Scientist: The target is a SnoaL-like domain-containing protein from Actinomycetes: MTTPSVPEPVASFIEHVNAHDEGAFLDAFVAEGVVDDWGRTFTGRAAIKTWSDKEFIGSRGTLTVEEVDVAGSTVTVVGDWRSNHANGRSRFVFDVDGDKIASMTIREG

The starting nanobody, numbered sequentially along its chain, is: QVQLVESGGALVQPGGSLRLSCAASGFTFRISEQRWYRQAPGKEREWVAGIYSSGGSTSYEDSVEGRFTISRDDARNTVYLQMNSLKPEDTAVYYCAAIALTPGGTIRMYWGQGTQVTVSS

Here is the predicted structure of the unmutated complex.
Amino acid sequence: MTTPSVPEPVASFIEHVNAHDEGAFLDAFVAEGVVDDWGRTFTGRAAIKTWSDKEFIGSRGTLTVEEVDVAGSTVTVVGDWRSNHANGRSRFVFDVDGDKIASMTIREG
Amino acid sequence: QVQLVESGGALVQPGGSLRLSCAASGFTFRISEQRWYRQAPGKEREWVAGIYSSGGSTSYEDSVEGRFTISRDDARNTVYLQMNSLKPEDTAVYYCAAIALTPGGTIRMYWGQGTQVTVSS
Repeated sequence: MTTPSVPEPVASFIEHVNAHDEGAFLDAFVAEGVVDDWGRTFTGRAAIKTWSDKEFIGSRGTLTVEEVDVAGSTVTVVGDWRSNHANGRSRFVFDVDGDKIASMTIREG
Repeated sequence: QVQLVESGGALVQPGGSLRLSCAASGFTFRISEQRWYRQAPGKEREWVAGIYSSGGSTSYEDSVEGRFTISRDDARNTVYLQMNSLKPEDTAVYYCAAIALTPGGTIRMYWGQGTQVTVSS
């Protein structure tokens, strides 16, 4: 296999991100979900939307998955991020809560 | 080798102003995102302000918005934080940070050593 299998709900989340589908992207988080962008945190879908409009969905980012690690409810995805904002290998750590994402933490890939 | 060197920290009275500078080297400054963080005694480091590479858009933590201004001078590889109407709660070590591409193709955050700002009567 050339691409690691990404478990749900993270697989669908990445599809929403790569399609730049803001509604589906926001809906993937729990109501008080958290994005931690290198120590800058956004809690709740409204705050996440404001950040994403500038740096994530709004920068038309795409993630090409290279590595996946699963440990309990934590899914770590390392991949190549391409956007109008930033480009390079990045690490996305997801804390999963049922079929939703409780947090997404962005760090060095 | 990446370096970020802050300067301008000082002791000031409440209501005073300071301008912090951060001189950067060892990476492509103009395409990097620049940020200021601060850490007060006994607290976790917190984000204060950021400035994007594209278009120079700025963002601020709520408690400093309207009082602090981040700016950049790409010709001098320098980022600034103008701090006005300083309050005792602004007392902290202020850190410059850059989010930049490594030669190996990874996005990484680089940190300065910090500069102390003390607001005290």

Colleague: Every gain, loss or lack of change described here, like every structure, is computed rather than measured.

Scientist: What does the first round, T106->V/M109->I in the binder's CDR3, do?

Colleague: It is predicted to be tolerated without gain, so the starting design remains the running best. V106 keeps threonine's contacts with target E108 and G109 and adds target R89. I109 rests against target W38, as methionine does.

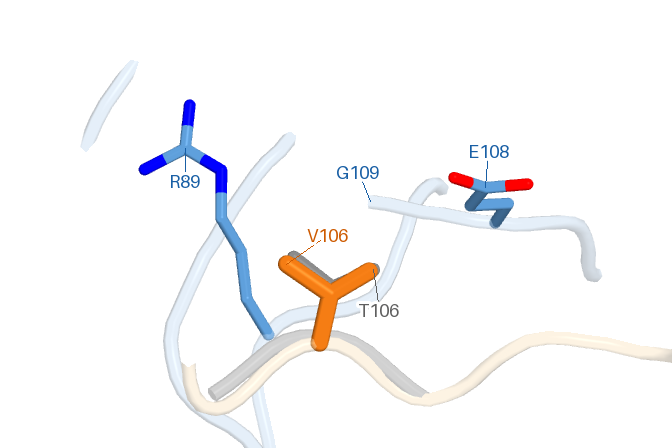
T106->V near target R89, E108 and G109, with the old side chain gray, the new one orange and target residues blue. These views use one predicted model apiece and draw its polar contacts as dashes; the text follows the consensus of the predictions, so the two can differ.

Scientist: And Y52->L in CDR2?

Colleague: That is predicted to bind better and becomes the running best. Leucine still lies against target E55 and H85, giving up tyrosine's hydrogen bond to target E55 and contact with target K54. A smaller, nonaromatic side chain may simply fit better.

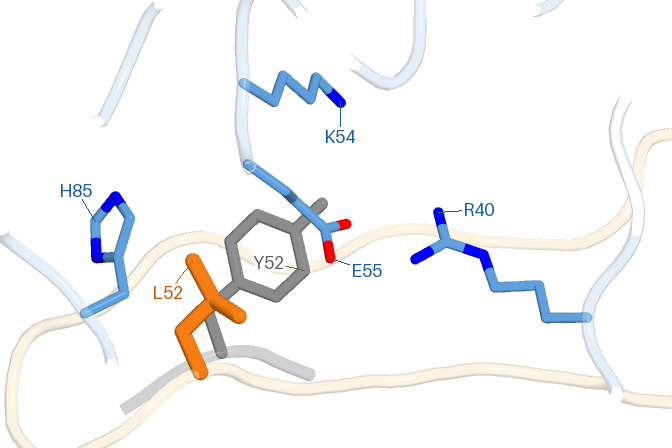
Y52->L with target R40, K54, E55 and H85.

Scientist: What about I99->Y in CDR3?

Colleague: The calculation strongly disfavors it. Tyrosine keeps the contact with target W38 and adds a hydrogen bond to target D37, but binder I107 loses its hold on that tryptophan. The larger ring may crowd this patch, despite new contacts from binder E33 and Y37.

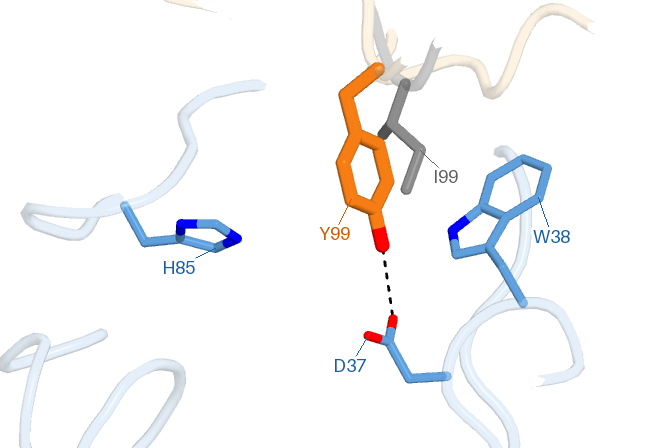
I99->Y with target D37, W38 and H85.

Scientist: How does T58->G/G105->H, in CDR2 and CDR3, fare?

Colleague: It is expected to reduce affinity. Position 58 loses a glancing contact with target K54, while H105 keeps the backbone hydrogen bond with target R89. These small differences don't explain the drop.

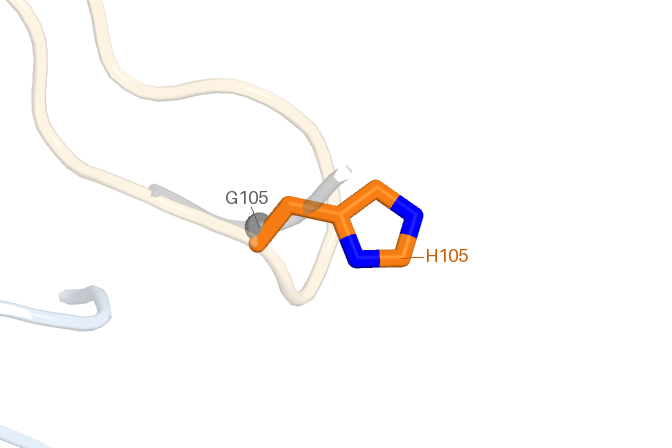
The binder's G105->H swap.

Scientist: What happens with L52->F/I99->V?

Colleague: It is predicted to bind far worse. Binder L52 normally meets target E55 and H85, and binder I99 meets target W38, but this variant cannot be placed reliably. Its contacts are unknown, and neither swap can be blamed alone.

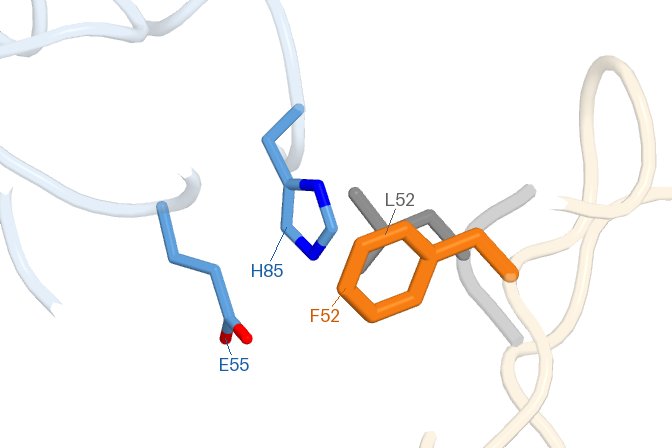
L52->F with target E55 and H85.

Scientist: And T106->S/I107->R/M109->Q, all in CDR3?

Colleague: The calculation is neutral, so the running best stands. S106 trades contacts with target E108 and G109 for a hydrogen bond to target R89. R107 preserves isoleucine's contacts and adds a hydrogen bond to target S90, while Q109 still meets target W38. This stretch seems to accept polar side chains.

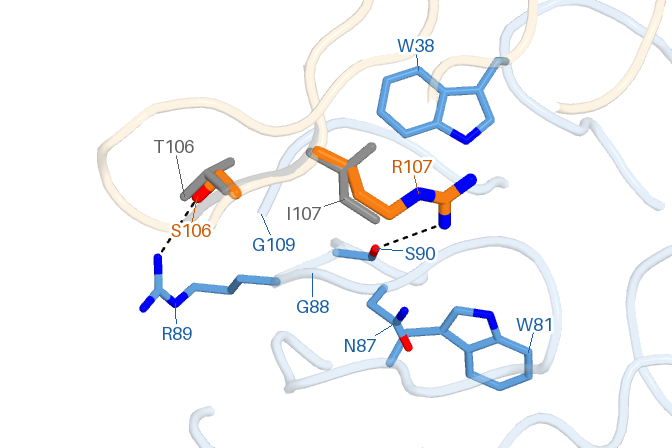
I107->R and T106->S with target W38, N87, G88, R89, S90 and G109.

Scientist: What of R35->K/S59->G/M109->T, one swap in each CDR?

Colleague: That is predicted to be severely damaging, and no dependable pose emerges. In the running best, binder R35 grips target D37 through a salt bridge and a hydrogen bond to its backbone. Binder S59 hydrogen-bonds to target R40, and binder M109 touches target W38. Lysine keeps the charge but may miss arginine's geometry, though the swaps cannot be separated.

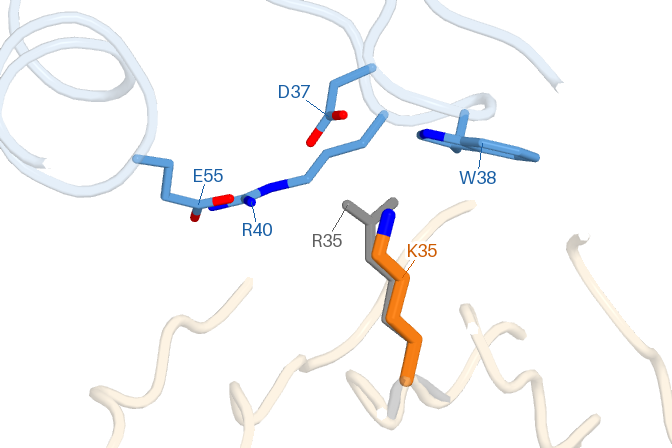
R35->K laid onto the earlier design's pose, with target D37, W38, R40 and E55.

Scientist: How about L52->F/T106->Q?

Colleague: The pair is disfavored by the calculation. F52 touches the same residues as leucine, while Q106 leaves target E108 and hydrogen-bonds to the backbone of target G109. This fits a preference for leucine over a ring at 52, without isolating it.

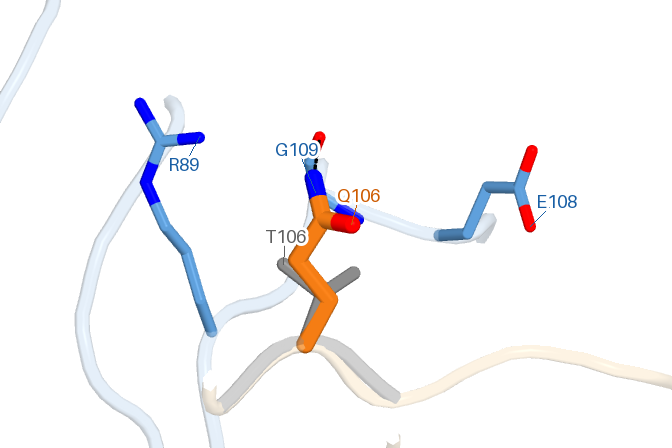
T106->Q with target R89, E108 and G109.

Scientist: And S32->D/I107->A, in CDR1 and CDR3?

Colleague: This is expected to enhance affinity, and both swaps join the running best. Where serine has no stable contact, D32 reaches target H85 and A86 and hydrogen-bonds to the backbone of target N87. A107 retains target W38, G88 and the backbone bond with target R89. It lets go of target N87, which binder L101 now touches. The aspartate, a good acceptor for a backbone NH, may help, but so may the smaller alanine.

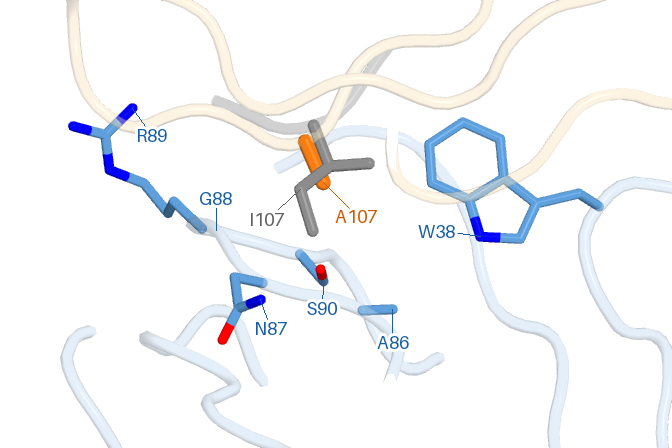
I107->A with target W38, N87, G88 and R89.

Scientist: What does D32->T/T106->Y do?

Colleague: It is predicted to bind worse. T32 touches only target A86, losing the bond to target N87. Y106 lies against target R89 and G109 but lacks threonine's hydrogen bond to that arginine and its contact with target E108. Either lost bond could matter.

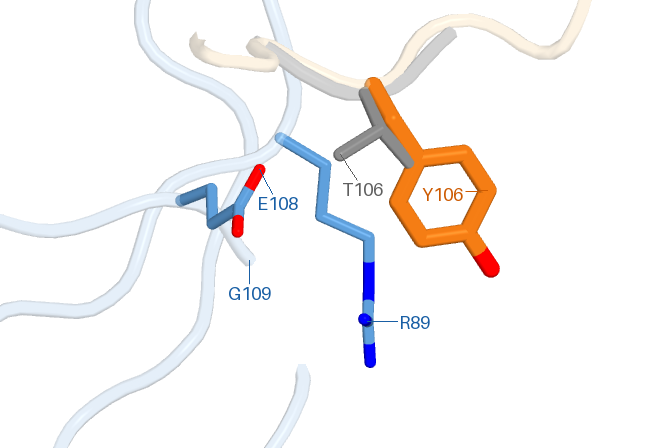
T106->Y with target R89, E108 and G109.

Scientist: And the round with R35->A/T58->V/G104->R?

Colleague: Affinity is expected to fall sharply. Alanine removes both links to target D37, and binder S59 loses its bond to target R40. V58 still grazes target K54, while position 104 loses only a faint contact with target R89. Removing binder R35 is the likeliest cause, though it isn't tested alone.

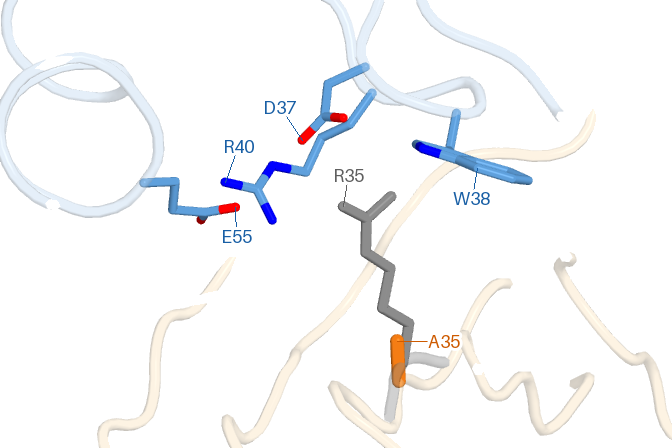
R35->A with target D37, W38, R40 and E55.

Scientist: How does R30->Y/S59->H/I99->V come out?

Colleague: It is heavily disfavored by the calculation, with no trustworthy pose to inspect. Beforehand, binder R30 in CDR1 only brushes target N84, H85 and N87, whereas binder S59 and I99 engage target R40 and W38, respectively. That makes those two swaps the stronger suspects.

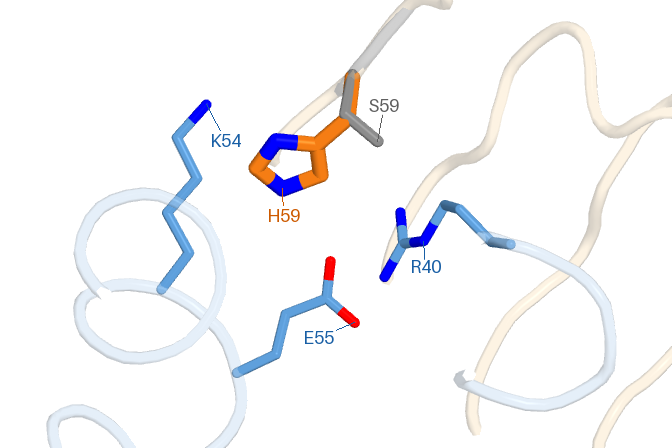
S59->H laid onto the earlier design's pose, with target R40, K54 and E55.

Scientist: What about F29->S/S53->G/L101->T, across the three CDRs?

Colleague: The set is predicted to be advantageous and becomes the running best. T101 replaces leucine's packing against target N87 with a hydrogen bond to its backbone, which plausibly suits this polar strand. Binder T106 regains contact with target G109, while binder D32 slips off target H85. Positions 29 and 53 make no lasting contact before or after, but could influence loop shape.

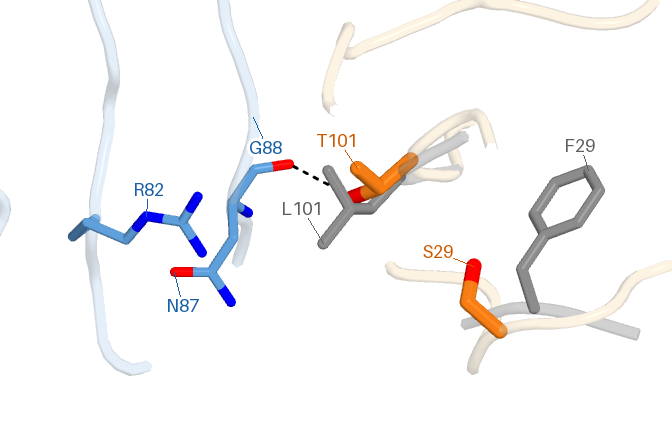
L101->T and F29->S with target R82, N87 and G88.

Scientist: And T58->I alone?

Colleague: It is predicted to be tolerated, with no advantage, and isn't kept. The hydrogen bond from binder T58's backbone to target K54 fades to a marginal contact, suggesting it contributes little.

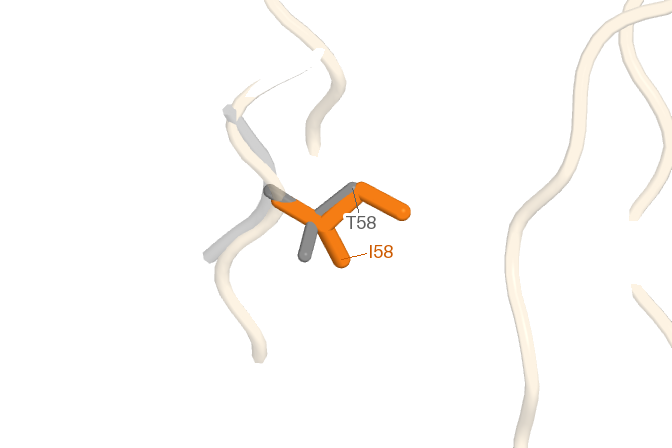
The binder's T58->I swap.

Scientist: What comes of S54->G/S59->K/G105->M?

Colleague: It is predicted to bind much worse. K59 gains a salt bridge with target E55 but puts positive charge beside target R40, serine's former partner. Binder E33 loses its salt bridge to that arginine, and binder R30 and D32 lose hydrogen bonds to the target backbone. Repulsion is a plausible cause, since G54 sheds only a faint contact and M105 keeps its backbone bond.

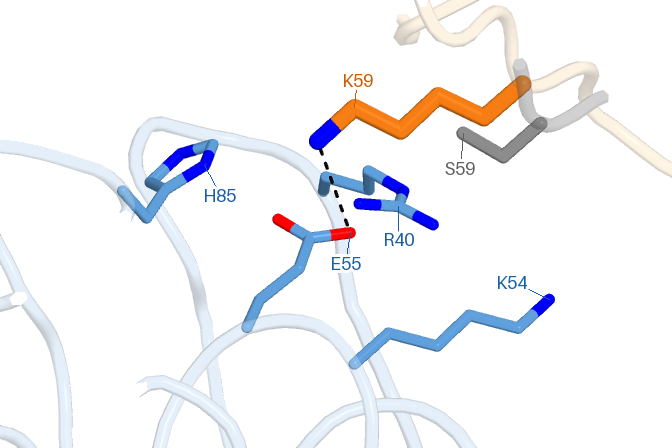
S59->K with target R40, K54, E55 and H85.

Scientist: And S59->D/G105->D?

Colleague: That is expected to reduce affinity. D59 turns the hydrogen bond with target R40 into a salt bridge. D105 keeps its backbone bond and pairs with target R82, but sits near target D80. That repulsion, or the cost of stripping water from new charges, may outweigh the bridges.

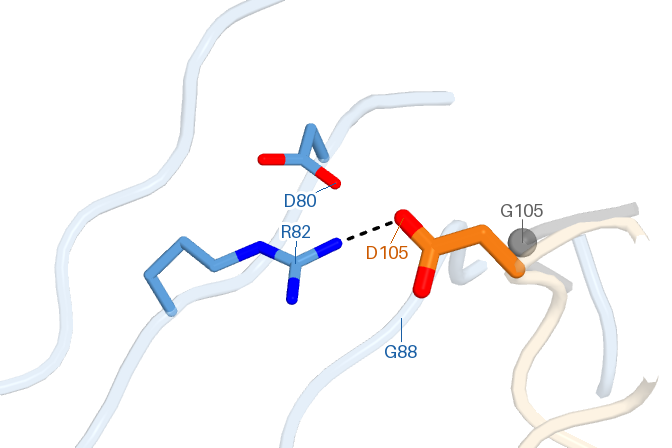
G105->D with target D80, R82 and G88.

Scientist: Which design is best overall?

Colleague: The one carrying F29->S/S32->D/Y52->L/S53->G/L101->T/I107->A. It is predicted to bind far better than the start, with a confidently modelled interface: QVQLVESGGALVQPGGSLRLSCAASGFTSRIDEQRWYRQAPGKEREWVAGILGSGGSTSYEDSVEGRFTISRDDARNTVYLQMNSLKPEDTAVYYCAAIATTPGGTARMYWGQGTQVTVSS

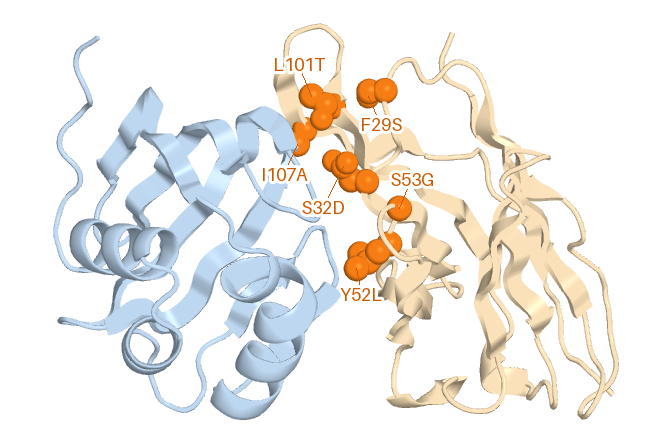
The final complex, with the target pale blue, the binder pale orange and side chains that differ from the start as orange spheres.

Scientist: So what does this target want from a binder?

Colleague: The predictions favor an arginine at binder position 35 facing target D37, with binder E33, W47 and a small, neutral S59 around target R40. Target W38 is met by binder I99, A107 and M109, and its backbone by binder Y37. Leucine beats tyrosine at 52, against target E55 and H85.

Along the target's N87 to R89 strand, they favor hydrogen bonds to the backbone, from the short polar side chains of binder D32 and T101 and from the main chain at 105 and 107. Binder positions 106, 107 and 109 accept some variety.

They argue against tyrosine at 99 and, on the evidence of combined swaps only, against valine there, replacing binder R35 or S59, or enlarging binder G105. An added salt bridge or hydrogen bond does not by itself promise better predicted binding.